# Mutational analysis of a nanobody designed against a MerR family regulator

Target, a MerR family transcriptional regulator from Pseudomonadota (possibly a single domain): MKIGELAERTGISVRMLRYYEAEGLLRPTRTGSGYRDFSEADAETAQRIRLLGSAGLNLRTIQQLLPCVQSDHPLFTPCDDLRRILTEQIELFDRRIEILNQSRSILAGFLSSAS

Starting nanobody: QVQLVESGGGLVQAGDSLRVSCAGSGFPFSLYSMGWFRQAPGKEREFVASISLDGIIEYADSVRGRFTISRDNAESMMYLQMNSLKPEDTAVYYCAALFGFGRALDKQKYYSYWGQGTQVTVSS

Structure prediction before any mutation:
């Protein structure tokens, strides 16, 4: 598929897709006329990058995780580094959620008293 | 094995309501954007509604205001509540799944997994 179709399918801008290619995260082939030709695997990789980024991982960390991909299934194949990194990030989010819940409960208490 | 199974179709009269459901299995449901499509006899499959993995919803103009899409990631379910049904809504309804986000969830060619469909028939 061409870069415009990949952008439409994934919701990732053409500029960002070119950036991912420049960083070696996407490796499209070239057509006989020199256009980039992205595979289904490239679309899945682009979605993994976007999903992990939306979960708060920076691109450097995402780069470390991508070599764990070994199948045509859209999920990562488990490896020790993948499990460790994801577990650590989930634990950081769990701590943030606890703090936000405490803050929310304080405000709800004041609101309940104001009635 | 990735499976999508629709249920809740049937025969109803114009003006009635019906809820169809899609059960997903064999994949991490929360990482998928989901869509409903329908195909009437002799017609091409058309977009009905979509719900992205982060909850952004789109409707076809023909169903906007009458249909409501929702999802329950904990139960791996997607729903389509269809109110004020018309004979024109008669079709086989298909659920579909796409890994990740999508900008053009109204385009059936982007979905990787499809259910078998459930028949909805609206009589006058």

Residues are numbered sequentially along each chain, not by an antibody scheme. All structures and binding outcomes were computed, and none was checked experimentally.

The starting binder engaged two helical patches on the target. Its Phe99 and Phe101 (CDR3) and Leu53 (CDR2) covered the patch formed by Gln47, Arg48, Arg50 and Leu51. Further along CDR3, Arg103, Ala104, Lys107 and Tyr110 surrounded target Glu8. This design was the initial reference, meaning the best so far, from which each variant was made.

## 1. F101W, G102T

Binder Phe101 packed against target Arg50 and Leu51 and made a backbone hydrogen bond to Gln47, while Gly102 grazed Arg9 and Thr10. With both mutations in place, predicted binding was far worse, and no reliable complex emerged. Enlarging adjacent residues may have strained this particular loop, which need not rule out either substitution in another setting.

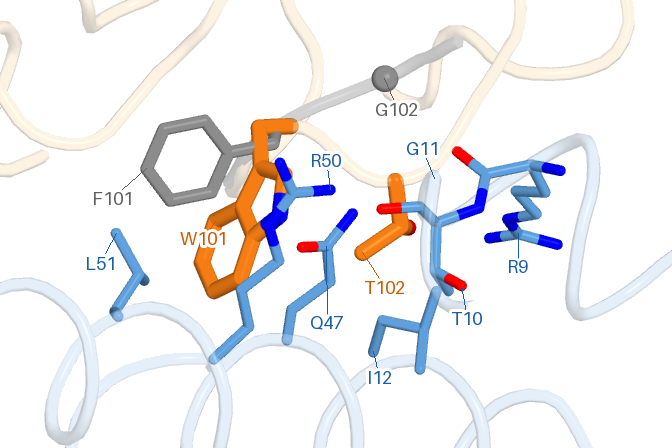
F101W and G102T near target Arg9, Gln47 and Leu51, with old side chains in gray, new ones in orange and target residues in blue. Throughout, dashed lines are the polar contacts of just the one model drawn; the discussion ignores those that don't recur across predictions.

## 2. Y32V, L53Y

Binder Tyr32 (CDR1) had no persistent contact, and Leu53 rested against target Leu51. The pair appeared to impair predicted binding severely, leaving the binder's placement uncertain. Tyrosine may have fitted poorly beside Leu51, or valine may have supported the loops less well.

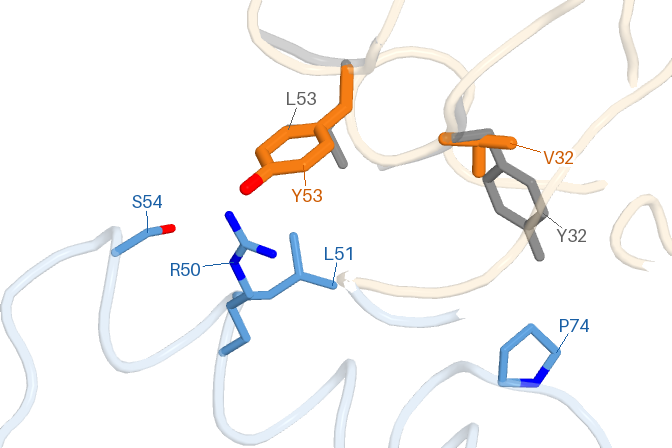
L53Y and Y32V with target Arg50, Leu51 and Pro74.

## 3. S30V, E58K, L98K, R103P

Binder Ser30 and Glu58 made no lasting contact, Leu98 brushed target Arg9, and Arg103 shared a main-chain hydrogen bond with Glu8. The variant was predicted to bind more strongly and became the reference.

Lys98 hydrogen-bonded to the Arg9 backbone, Pro103 packed against Gly11 instead of bonding to Glu8, and Val30 and Lys58 stayed clear. The binder's backbone gained a bond from Gly102 to Arg50 and lost one from Phe99 to Gln47. Lysine's long, hydrogen-donating side chain plausibly helped, although its effect was not isolated.

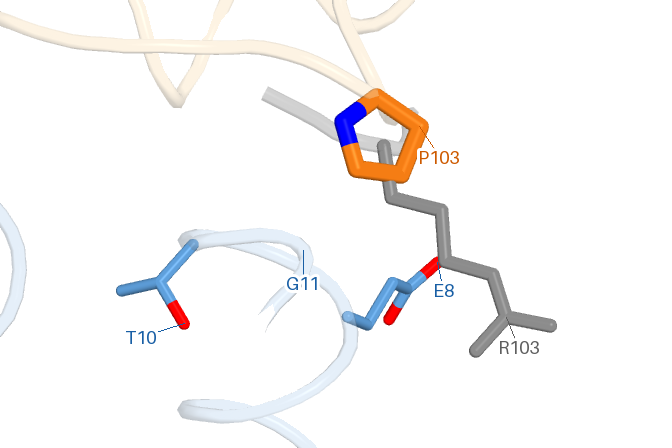
R103P beside target Glu8, Thr10 and Gly11.

## 4. F99W, F101G

Binder Phe99 lay against target Glu44, Gln47, Arg48 and Leu51, and Phe101 against Arg50 and Leu51. With these mutations, modelled binding was much poorer, with no dependable pose. Glycine removed a ring that had covered Leu51, and tryptophan may have been too large at 99.

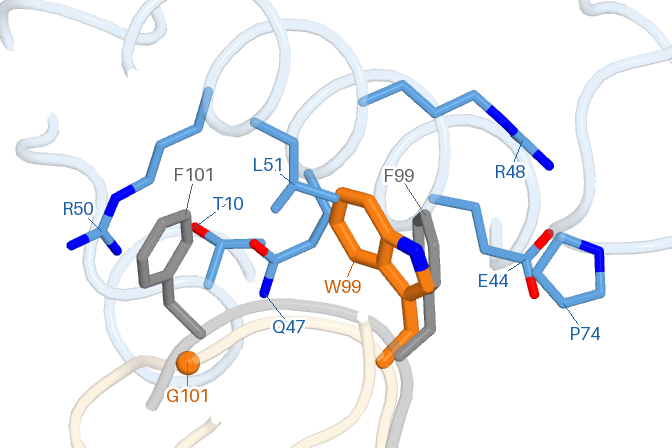
F99W and F101G with target Glu44, Gln47, Arg50 and Leu51.

## 5. L31M, F99V, P103M, Y110S

Binder Leu31 skimmed target Leu51 beside the patch covered by Phe99; Pro103 touched Gly11, and Tyr110 touched Arg9. The set appeared to weaken predicted binding greatly, and no settled complex was obtained. Replacing two aromatic rings with short side chains probably cost packing on both helices.

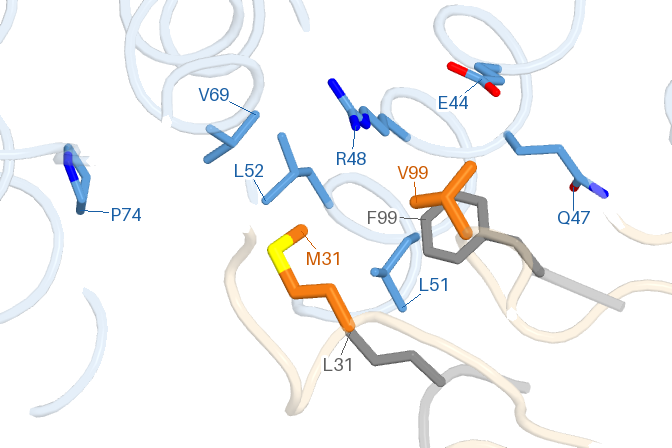
F99V and L31M near target Gln47, Arg48 and Leu51.

## 6. Y32R, G100A

Binder Tyr32 lightly touched target Pro74, and Gly100 lightly touched Gln47 and Leu51. This variant was expected to bind far less strongly and could not be placed reliably. Such faint contacts did not explain the loss, though the turn between the two phenylalanines may have needed glycine's flexibility.

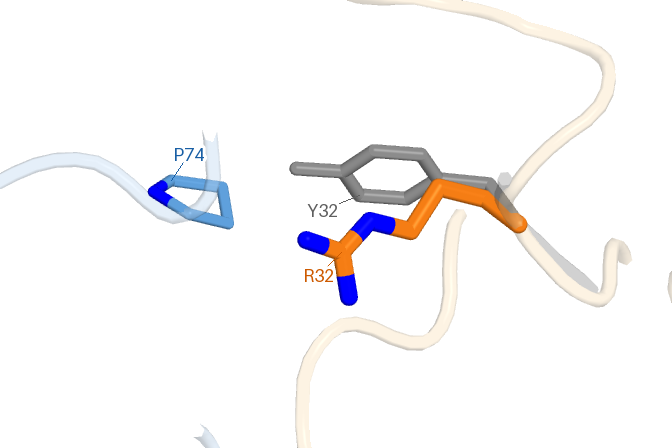
Y32R next to target Pro74.

## 7. G26Y, F101D, P103D, A104Y

Binder Gly26 grazed target Leu75, Phe101 covered Arg50 and Leu51, Pro103 met Gly11, and Ala104 met Glu8. With all four replaced, predicted binding was far worse and the pose unresolved. Aspartate would cover Leu51 poorly at 101 and might repel Glu8 at 103.

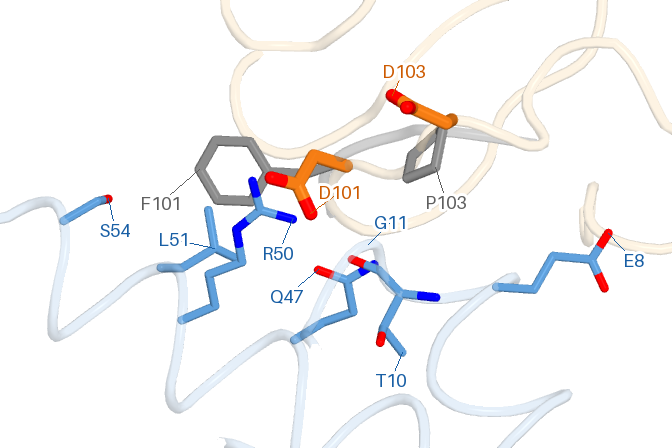
F101D and P103D with target Glu8, Arg50 and Leu51.

## 8. P28V, F99Y, K107R, Y110K

Binder Pro28 contacted target Leu75, Phe99 sat against the Gln47 helix, Lys107 formed a salt bridge with Glu8, and Tyr110 lay on Arg9. The mutations appeared to impair modelled binding sharply, yielding no credible complex. Lys110 may have been repelled by Arg9, although the extra hydroxyl at 99 or either remaining change could also have contributed.

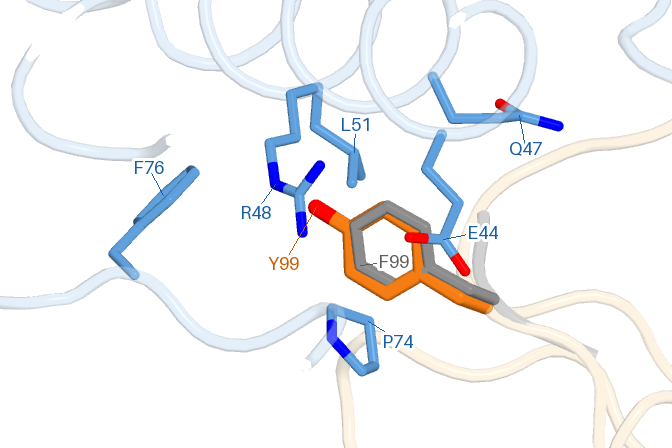
F99Y among target Glu44, Gln47, Arg48 and Leu51.

## 9. L31M, Y32G, G100A, Y110K

Binder Leu31, Tyr32 and Gly100 made marginal contacts around target Gln47, Leu51 and Pro74, while Tyr110 packed against Arg9. The variant was predicted to bind much less strongly, with no defined pose. Three of these mutations had occurred in earlier weakened variants, but never alone, so the cause remained unclear.

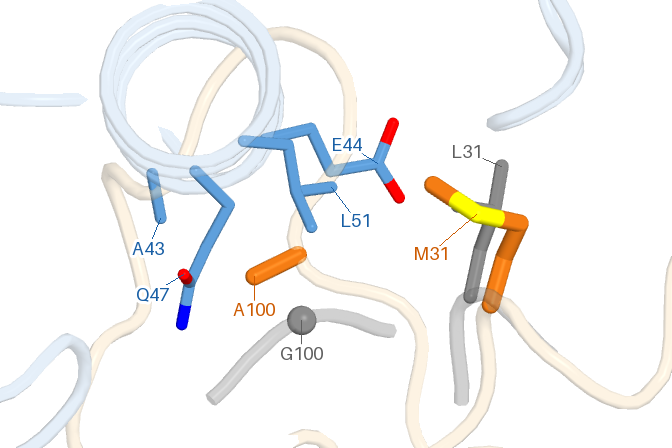
L31M and G100A near target Gln47 and Leu51.

## 10. I56R, K98E, A104G, Q108E

Binder Lys98 bonded to the target's Arg9 backbone and Ala104 touched Glu8; Ile56 and Gln108 had no stable contacts. With these changes, computed binding was far poorer, and no trustworthy complex formed. Glutamate could not donate lysine's hydrogen bond, and the added negative charge may have been unfavorable near Glu8.

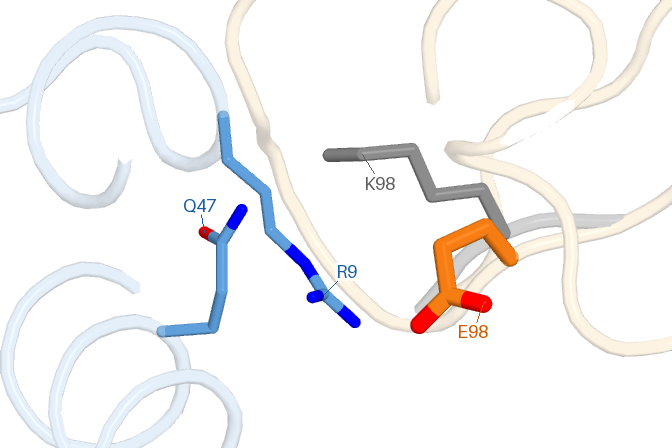
K98E with target Arg9 and Gln47.

## 11. Y32L, F99T, F101Y, A104P

Binder Tyr32 brushed target Pro74, both CDR3 phenylalanines covered Leu51, and Ala104 lay against Glu8. The combination appeared to reduce predicted binding drastically and left the pose uncertain. Threonine probably covered too little surface at 99, and proline may have distorted the loop.

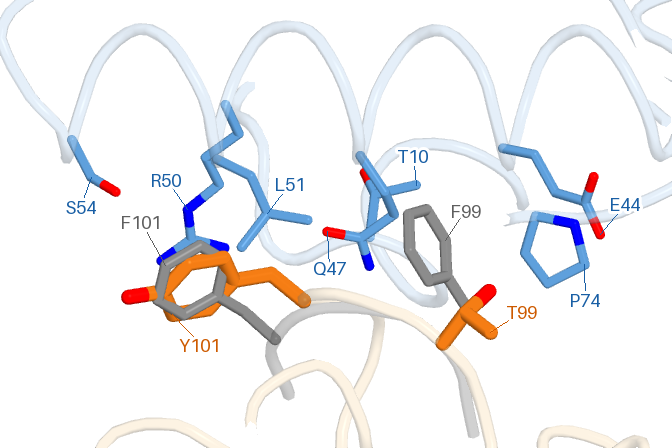
F101Y and F99T near target Gln47, Arg50 and Leu51.

## 12. P28A, K98L

Binder Pro28 packed against target Leu75, and Lys98 bonded to the Arg9 backbone. The variant was expected to bind far less strongly and lacked a reliable pose. Leucine could not make that bond, but the starting design had tolerated it, so losing proline's rigidity or packing may also have mattered.

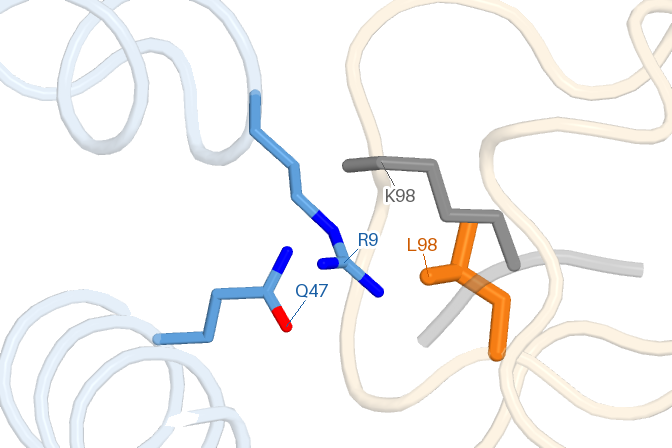
K98L with target Arg9 and Gln47.

## 13. F101W, P103T

Binder Phe101 contacted target Gln47, Arg50 and Leu51, and Pro103 rested on Gly11. With both mutations in place, predicted binding was better, and the variant became the reference.

Trp101 retained phenylalanine's contacts, while Thr103 restored the main-chain bond to Glu8 and added a further bond to that residue's backbone. Binder Lys98 now packed against Arg9 and Phe99 regained its Gln47 bond, although the Leu53 contact and the Gly102 bond were lost. Threonine has a backbone NH and a hydroxyl that proline lacks, which probably suited Glu8. Trp101 had also been in variant 1, suggesting that its value depended on its neighbors.

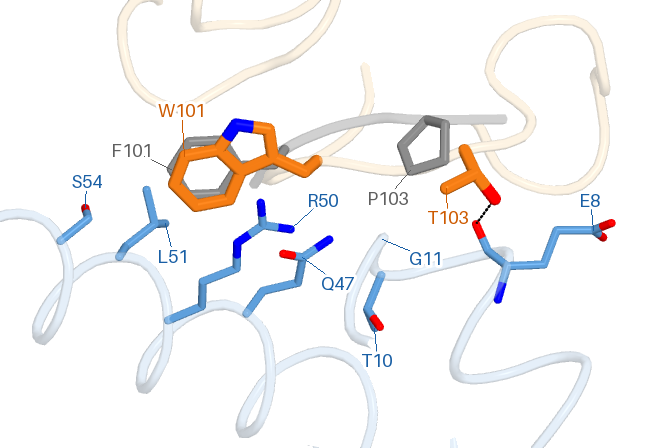
F101W and P103T with target Glu8, Gln47, Arg50 and Leu51.

## 14. T103Q, K107H

Binder Thr103 bonded to the backbone of target Glu8, and Lys107 packed against and salt-bridged the same residue. The pair appeared to impair predicted binding. Gln103 kept only the main-chain bond and touched Gly11, His107 hardly reached Glu8, and binder Leu31 settled against Leu51. The shorter, mostly neutral histidine was probably a poor partner for glutamate, though the lost threonine bond may have contributed.

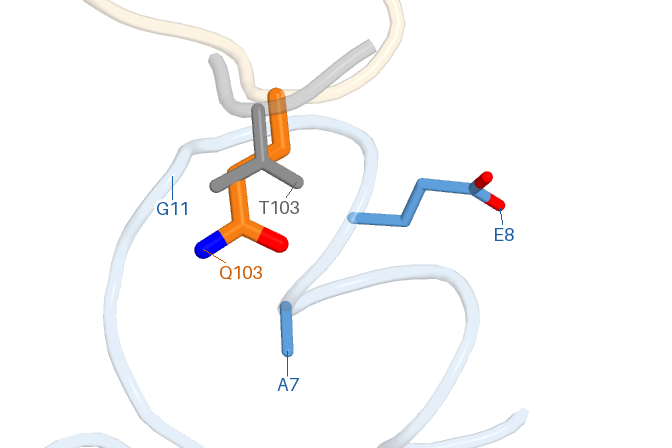
T103Q beside target Ala7, Glu8 and Gly11.

## 15. P28L, Y32F

Binder Pro28 and Tyr32 each grazed target Leu75. The variant was predicted to bind much less strongly. Leu28 now brushed target Phe76, Phe32 brushed Pro74, and Leu31 packed against Leu51. These small shifts did not explain so large a loss; the shape of CDR1 may have been disturbed.

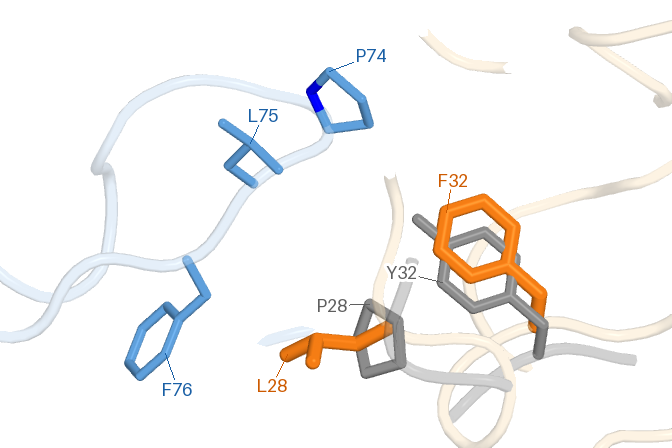
P28L and Y32F near target Pro74, Leu75 and Phe76.

## 16. G102T, D106Y

Binder Gly102 skimmed target Glu8 through Gly11, and Asp106 had no persistent contact. With these mutations, predicted binding was better, and the variant became the reference.

Thr102 bonded to the Glu8 backbone and packed against Arg9, while Tyr106 stayed off the target. Lys98 lost its Arg9 packing, and Thr103 lost its additional Glu8 bond. Threonine's hydroxyl and methyl plausibly suited this helix end, and removing Asp106 may have eased repulsion from Glu8. The Trp101–Thr102 pair of variant 1 was thus accommodated in a different background.

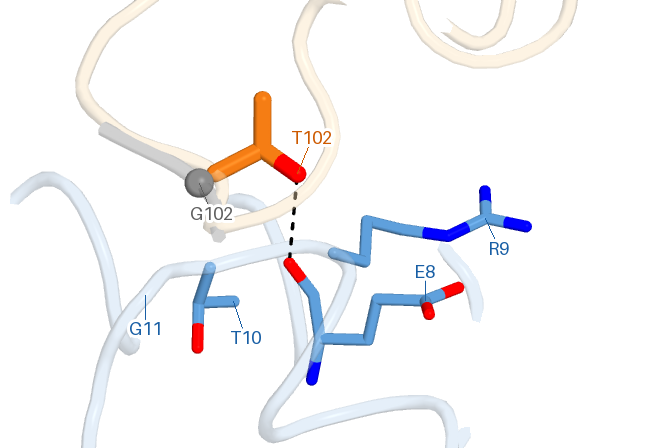
G102T with target Glu8, Arg9, Thr10 and Gly11.

## Final design and target preferences

Variant 16 was the best overall, with a confidently modelled interface and far better predicted binding than the start. It carried S30V, E58K, L98K, F101W, G102T, R103T and D106Y.

Final nanobody: QVQLVESGGGLVQAGDSLRVSCAGSGFPFVLYSMGWFRQAPGKEREFVASISLDGIIKYADSVRGRFTISRDNAESMMYLQMNSLKPEDTAVYYCAAKFGWTTALYKQKYYSYWGQGTQVTVSS

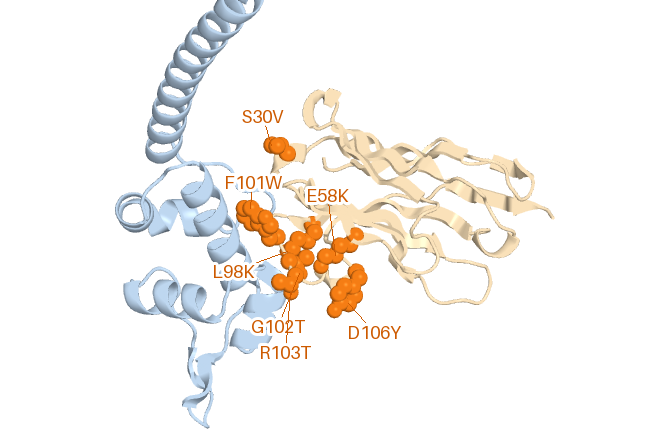
The final complex, with the target in pale blue, the binder in pale orange and side chains that differ from the start as orange spheres.

The predictions favored an interface carried by CDR3, with binder Val2 and Phe27 adding hydrophobic contact to target Leu75. Because mutations were always combined, individual preferences remain inferences.

Around target Gln47 and Leu51, the models favored aromatic cover from Phe99 and Trp101, linked by Gly100, with both backbones bonding to Gln47. Around target Glu8 and Arg9, they favored a long hydrogen donor at 98 (lysine), small polar residues at 102 and 103 (threonine), a compact Ala104, a positive Lys107 for the salt bridge, and Tyr110 for packing and hydrogen bonding.

The predictions argued against replacing Phe99, removing the ring at 101 or 110, shortening Lys107, or adding acidic residues near Glu8. Binder Pro28, Tyr32 and Gly100 also seemed best left alone: despite their modest contacts, every variant that altered one was predicted to bind far worse.